Mutations in a nanobody designed against a cyanobacterial four-helix bundle protein

Target sequence: MDDSLQQQSFEFALSIVRLYKKLQARQELIISPQLLRSGTRIGLLIEEAFVAPVPQQSKQIDIAKQEARETYYWLRLLQASRLADVDVTPEITQVKQLLHLIAERESPRESSGKSSSKSSSKSLTTGN

Starting nanobody sequence: EVQLVESGGGLVQAGGSLRLSCVASGITVRTAKLAWYRQPPGNERDWVATIKGDSITYADSVKGRFTVSRDNAKNTLYLQMNSLEPEDTATYYCWDDDNRIWGQGTLVTVSS

Structure prediction before any mutation:
Amino acid sequence: MDDSLQQQSFEFALSIVRLYKKLQARQELIISPQLLRSGTRIGLLIEEAFVAPVPQQSKQIDIAKQEARETYYWLRLLQASRLADVDVTPEITQVKQLLHLIAERESPRESSGKSSSKSSSKSLTTGN
Amino acid sequence: EVQLVESGGGLVQAGGSLRLSCVASGITVRTAKLAWYRQPPGNERDWVATIKGDSITYADSVKGRFTVSRDNAKNTLYLQMNSLEPEDTATYYCWDDDNRIWGQGTLVTVSS
Repeated sequence: MDDSLQQQSFEFALSIVRLYKKLQARQELIISPQLLRSGTRIGLLIEEAFVAPVPQQSKQIDIAKQEARETYYWLRLLQASRLADVDVTPEITQVKQLLHLIAERESPRESSGKSSSKSSSKSLTTGN
Repeated sequence: EVQLVESGGGLVQAGGSLRLSCVASGITVRTAKLAWYRQPPGNERDWVATIKGDSITYADSVKGRFTVSRDNAKNTLYLQMNSLEPEDTATYYCWDDDNRIWGQGTLVTVSS
């Protein structure tokens, strides 16, 4: 596992598993299953992207980005709701780092050829 | 039992420098995933930097001014802080990611 994104997403999954165990021990059973699923899927999707044919890699990365944003939402909800007495600041920081790394791997955005007046003509696809 | 003890905080003028220490016991600093966080007065705890093995990453707000290092013989993690600004005023914490353990923190006050 030589890529920083791949390594950090796997390390994040381990952190989420450890957090999940802590939340379960504190009887947090509502958000923690959602957090476990989304948080561990980031690394799975990144690893699949690394072995995928080049045309499919950006799709897998985009789905991983969606899972990372969902994980960030669950962590913020845990922190704000105070459902468990667990400080999730480290995991919030780690998922923000992952989102930054994912953004670095996305193709440069270009408005050429795709964006119309307001929708598809400035989209994120090739030519960019 | 894992324990992290920060020290080296104090009052410093803007533009100054300060070095913080985090002495660890119950883990080996050489191999642990460790981080520095800071909590400004009245605010949430923010990430500063992480070290694991030879990999060190920094928050954008401290890049170029702060440097993480360690002394394996003393089992100690360091944070060298240069070009300090009043916005760097906070309680600084050491974090062991593997065991999910915080230190007690050390207060840094940067005066203008």

The site comprised target helix residues E11, S15, R18, L19, K22, T89, P90, E91, T93, Q94 and Q97, together with loop residues V86, D87 and V88. Numbering runs sequentially along each chain and follows no antibody scheme. All structures and outcomes described here were computed, and none was measured.

In the starting model, the nanobody's framework residue Y37 lay against target T89 and P90, W47 against target T93 and Q97, and W102 against target P90 while hydrogen-bonding to target D87. From CDR3, W95 also met target P90, and D97 and R100 made polar contacts around target R18 and E91. Each round mutated the best design so far, called the reference, and was compared with it. All mutations were in the nanobody.

In round 1, carrying K52N+R100K, the nanobody was predicted to bind far more weakly than the reference. K52 in CDR2 had only grazed target E11, whereas R100 had rested on target R18, hydrogen-bonded to the backbone of target D87 and formed a salt bridge with target E91. The variant could not be placed reliably. Lysine keeps the charge of arginine but lacks its flat, multi-donor guanidinium group, a possible cause, although the two mutations were not separated.

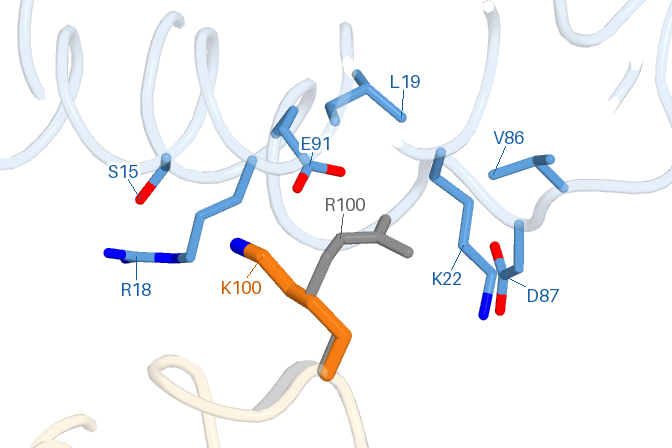
R100K overlaid on the reference pose near target R18, D87 and E91, with the old side chain in gray, the new one in orange and target residues in blue. Only one of the repeated predictions is pictured each time, with dashes for its possible hydrogen bonds; the text counts only contacts that most of the models share.

In round 2, the R100Y change appeared to hurt predicted binding severely. No dependable model of the complex emerged. Tyrosine offers a flat surface and a hydroxyl but no positive charge, so it presumably could not replace the pairing with target E91.

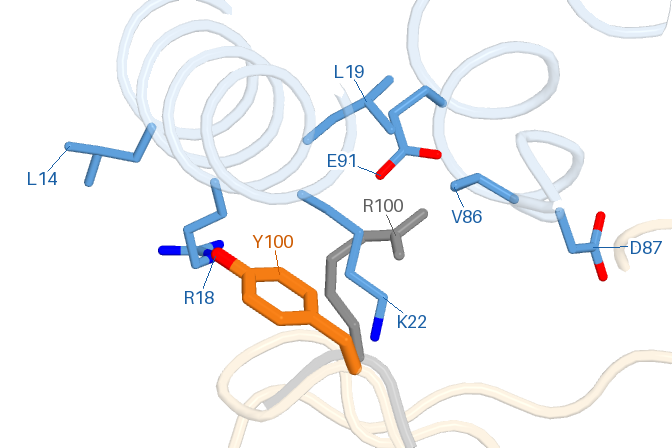
R100Y overlaid on the reference pose near target R18, D87 and E91.

In round 3, K52A amounted to a predicted setback. Alanine kept no persistent contact where lysine had brushed target E11, and the nanobody shifted. Its D98 gained a backbone hydrogen bond to target K22 and its R100 reached target K22 and V86, but its D97 lost a hydrogen bond to target S15. A positive charge near target E11 may have helped to orient the nanobody.

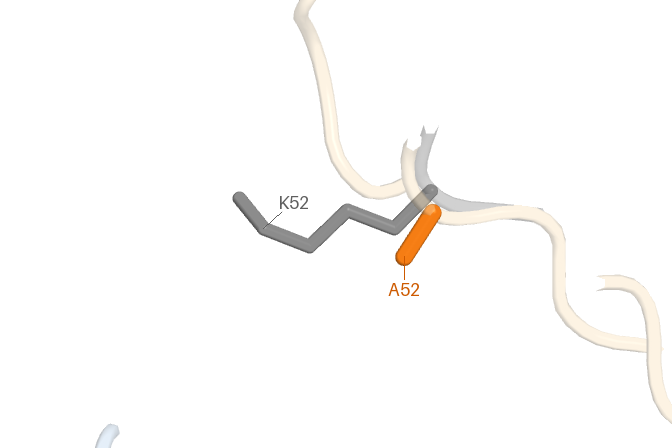
K52A, with the earlier nanobody overlaid on the new pose and no target residue close enough to draw.

In round 4, modelled binding after K33A deteriorated. K33 in CDR1 had lightly touched target E11 and Q94, and without it the nanobody's position became uncertain. This again suggested that a lysine near the acidic E11 mattered more than its faint contact implied.

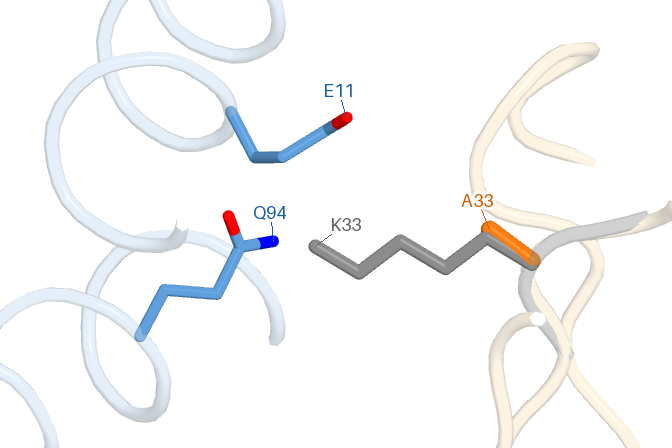
K33A overlaid on the reference pose near target E11 and Q94.

In round 5, with D98T+R100Q, predicted binding became much worse. D98 in CDR3 had been in marginal contact with target R18, and the variant gave no trustworthy arrangement. Glutamine can donate hydrogen bonds but cannot form the salt bridge of R100 with target E91. That loss was a plausible cause, though a contribution from D98T could not be excluded.

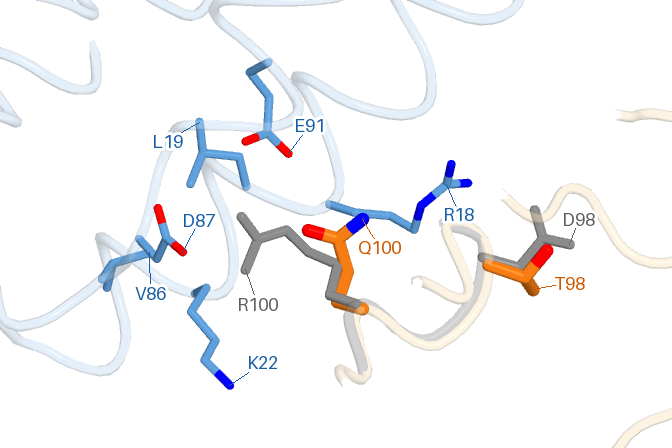
D98T+R100Q overlaid on the reference pose near target R18, D87 and E91.

In round 6, T57V against the reference left a large predicted advantage with the reference. T57 in CDR2 had only skimmed target Q8 and Q97, yet the variant could not be positioned with confidence. Valine replaces the threonine hydroxyl with a methyl group, which may suit these polar neighbours poorly, but the contacts did not explain so large an effect.

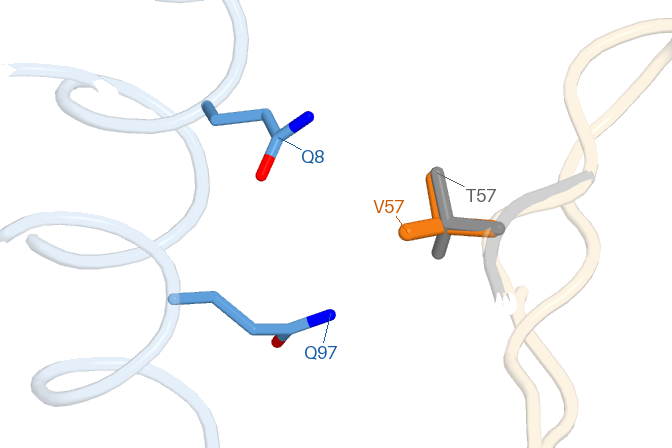
T57V overlaid on the reference pose near target Q8 and Q97.

In round 7, the nanobody carrying R100I was expected to be a much weaker binder. No reliable complex was obtained. The short, branched, nonpolar side chain could neither hydrogen-bond to the backbone of target D87 nor pair with target E91, suggesting that hydrophobic bulk was insufficient here.

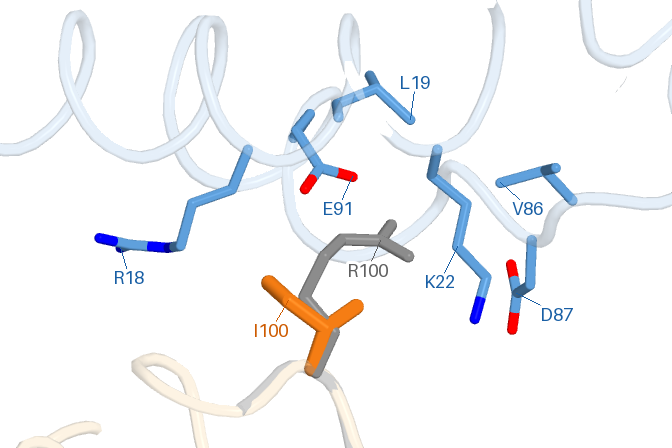
R100I overlaid on the reference pose near target R18, D87 and E91.

In round 8, W95E seemed to do great harm to predicted binding. The tryptophan had lain against target P90, and the glutamate variant had no well-defined placement. Proline rings pack well on aromatic faces, and the mutation probably removed such a surface while bringing negative charge toward an already acidic stretch of the target.

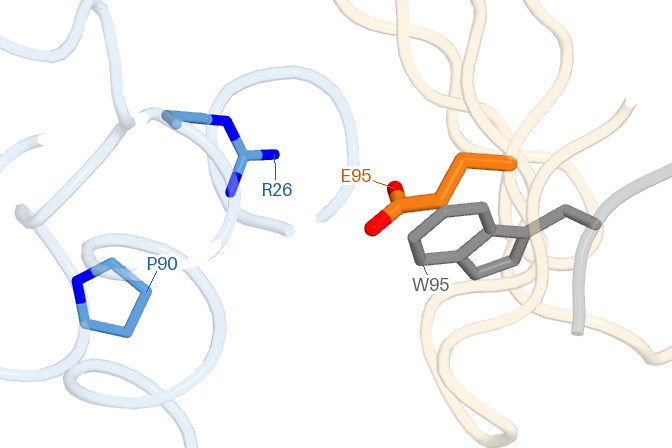
W95E with target R26 and P90.

In round 9, D98Q amounted to a predicted improvement and became the reference. Glutamine, like aspartate before it, only grazed target R18, although the nanobody moved on the target. Removing a negative charge beside an arginine would not ordinarily be expected to help, and the local contacts did not account for the gain.

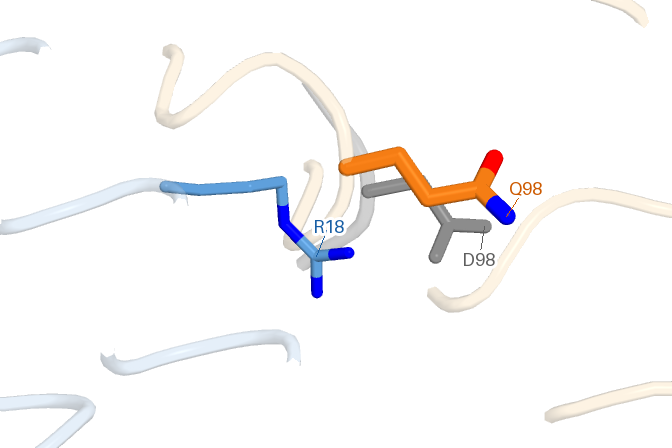
D98Q with target R18.

In round 10, computed binding after Y58R declined. Neither side chain at this CDR2 position kept a lasting contact with the target, but the binding geometry changed. The effect was presumably indirect, and the contacts offered no explanation.

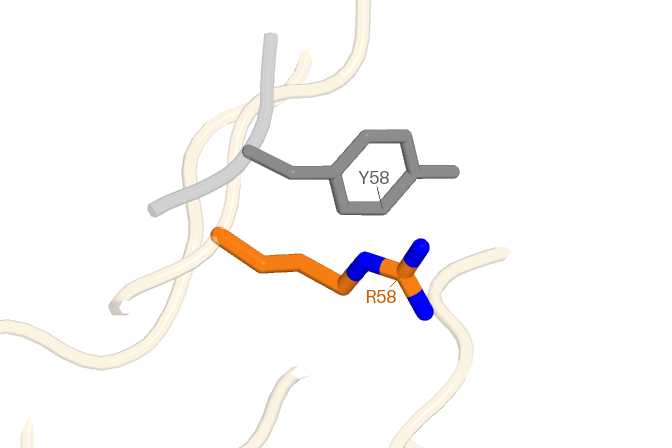
Y58R, with no target residue close enough to draw.

In round 11, with R100A, predicted binding fell steeply. In the reference, R100 now lay against target L19 as well as R18 and retained its bonds to target D87 and E91. Alanine was too small to supply either the packing or the polar groups, which probably explained why no credible complex was found.

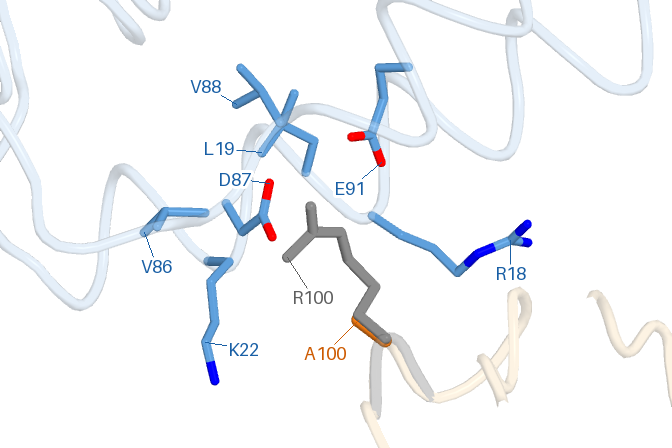
R100A overlaid on the reference pose near target R18, L19, D87 and E91.

In round 12, K33I+D97L against the reference gave the reference a wide predicted advantage. D97 had hydrogen-bonded to target S15 and Q94 and held target R18 through a salt bridge and a backbone hydrogen bond. Leucine instead rested on target L14 and S15, while I33 brushed target L14 in place of E11 and Q94. The nanobody slid: its Y37 exchanged target T89 for T93, its W47 exchanged target T93 for Q8, and its R45 gained a backbone hydrogen bond to target T93. The new contacts evidently did not compensate. Losing K33 had been costly in round 4, but either mutation could have contributed here.

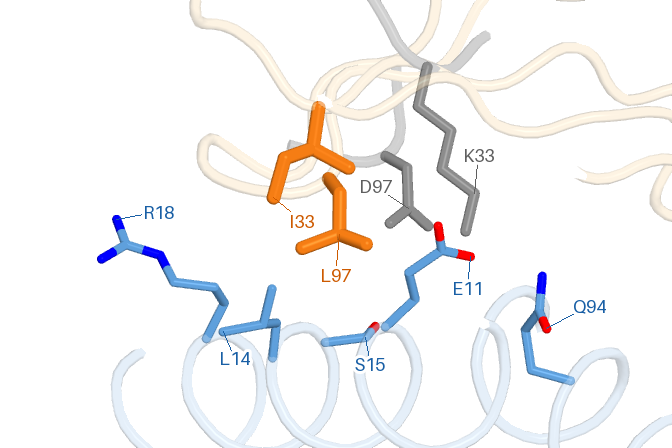
K33I+D97L with target E11, L14, S15, R18 and Q94.

In round 13, carrying G53R+D97F, the nanobody was predicted to bind more strongly, and it became the reference with D98Q retained. Position 53 in CDR2 had no stable target contact before or after. F97 gave up the polar bonds of aspartate to target S15, R18 and Q94 and instead packed against Q94. A flat ring against the glutamine side chain may have been favorable, although the gain could not be assigned to either mutation alone. The aspartate's polar network was, at least in this combination, dispensable.

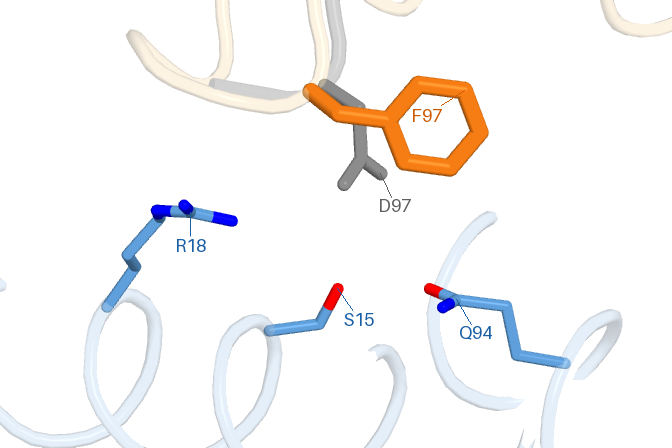
D97F with target S15, R18 and Q94.

In round 14, the W95M+R100I change appeared highly damaging to predicted binding. The variant lacked both the aromatic face on target P90 and the arginine linking target D87 and E91, and its placement was unresolved. R100I alone had caused a large loss in round 7, so little could be learned about methionine at position 95.

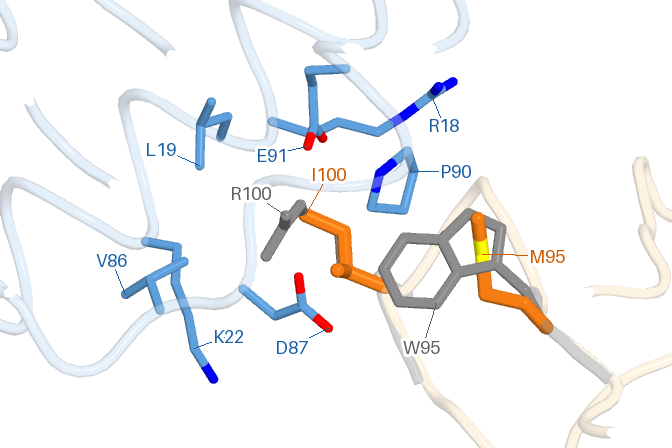
W95M+R100I overlaid on the reference pose near target R18, D87, P90 and E91.

In round 15, Q98Y amounted to a neutral change in the prediction, and the reference was kept. Tyrosine settled against target R18, which glutamine had only brushed. Aromatic rings often interact well with arginine, but closer contact brought no evident benefit here.

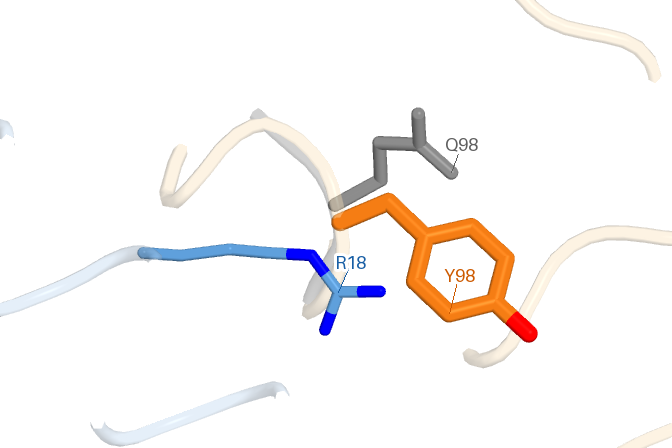
Q98Y with target R18.

In round 16, modelled binding after F97Y+R100P deteriorated sharply. No dependable structure was obtained, so it was unclear whether tyrosine could preserve the packing on target Q94. Proline removed the charge and hydrogen-bond donors at position 100 and would also constrain the CDR3 backbone, making it the likelier cause.

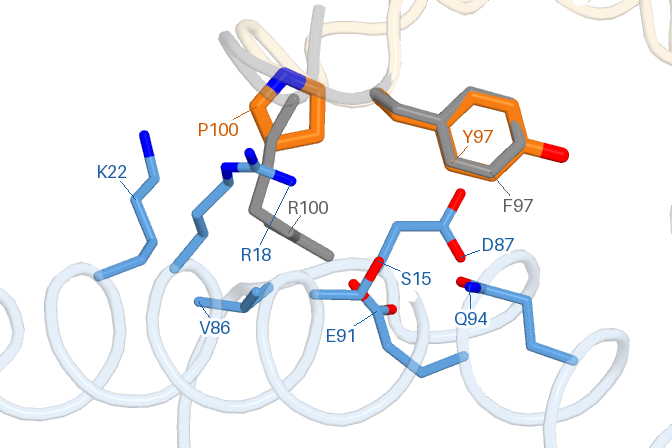
F97Y+R100P overlaid on the reference pose near target R18, D87, E91 and Q94.

In round 17, with F97Y+R100K, predicted binding dropped heavily. The nanobody again could not be located reliably on the target. Together with round 1, this suggested that positive charge alone did not reproduce the contacts of R100 with target R18, L19, D87 and E91, although neither R100K nor F97Y had been tested by itself.

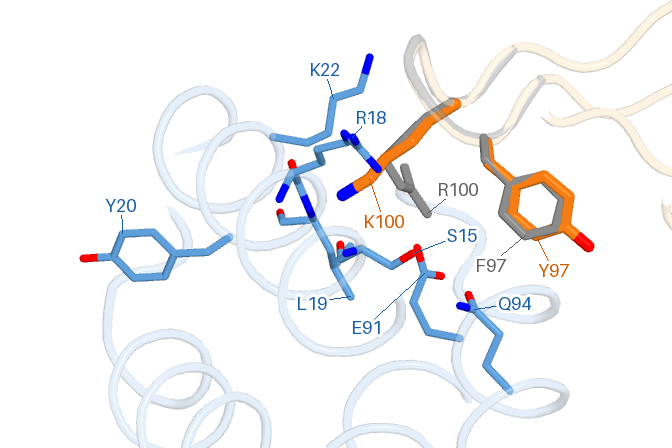
F97Y+R100K overlaid on the reference pose near target R18, L19, E91 and Q94.

In round 18, F97M against the reference strongly favored the reference in predicted binding. Methionine only skimmed target R18 and Q94, where phenylalanine had rested firmly on Q94. The nanobody shifted, and its W102 lost both packing and a hydrogen bond with target D87. This single mutation suggested that a rigid ring held the interface in register better than a flexible nonpolar chain.

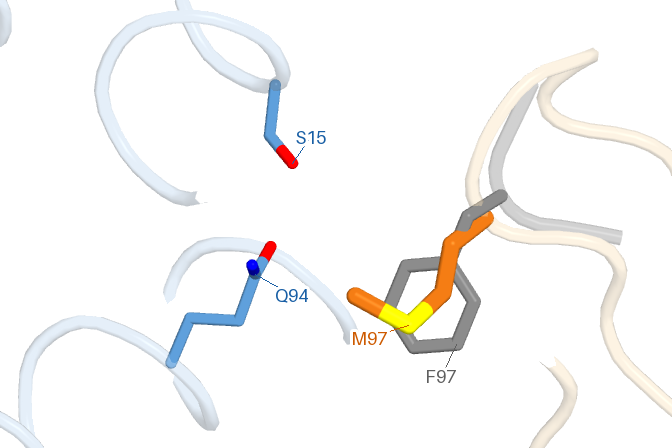
F97M with target S15 and Q94.

The best design overall was that of round 13, carrying G53R+D97F+D98Q. It was predicted to bind far better than the starting nanobody, with moderate confidence in the modelled interface. In its model, nanobody K33 and K52 both formed salt bridges with target E11.

Final nanobody sequence: EVQLVESGGGLVQAGGSLRLSCVASGITVRTAKLAWYRQPPGNERDWVATIKRDSITYADSVKGRFTVSRDNAKNTLYLQMNSLEPEDTATYYCWDFQNRIWGQGTLVTVSS

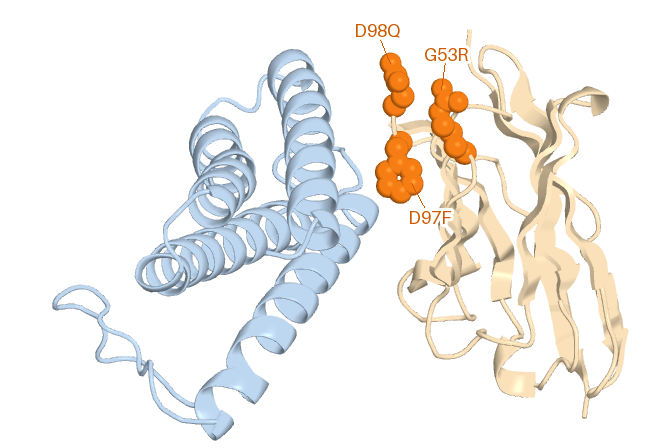
The whole final complex, with the target in pale blue, the nanobody in pale orange and the side chains that differ from the start as orange spheres.

Taken together, the predictions favored arginine at nanobody position 100, packed on target R18 and L19 and bonded to target E91 and the D87 backbone. Every variant lacking it fared far worse. They favored an aromatic surface around target P90, supplied by W95 alongside Y37 and W102, with W47 on target T93, although only W95 among these was mutated. They also favored lysines at positions 33 and 52 facing target E11, phenylalanine at position 97 against target Q94, and glutamine or tyrosine at position 98 beside target R18. R53 was carried forward without a demonstrated role of its own. The predictions argued against replacing R100, placing glutamate at position 95 or methionine at position 97, and trimming either lysine to alanine. They also favored keeping T57 and Y58, whose mutation was costly despite little or no direct contact with the target.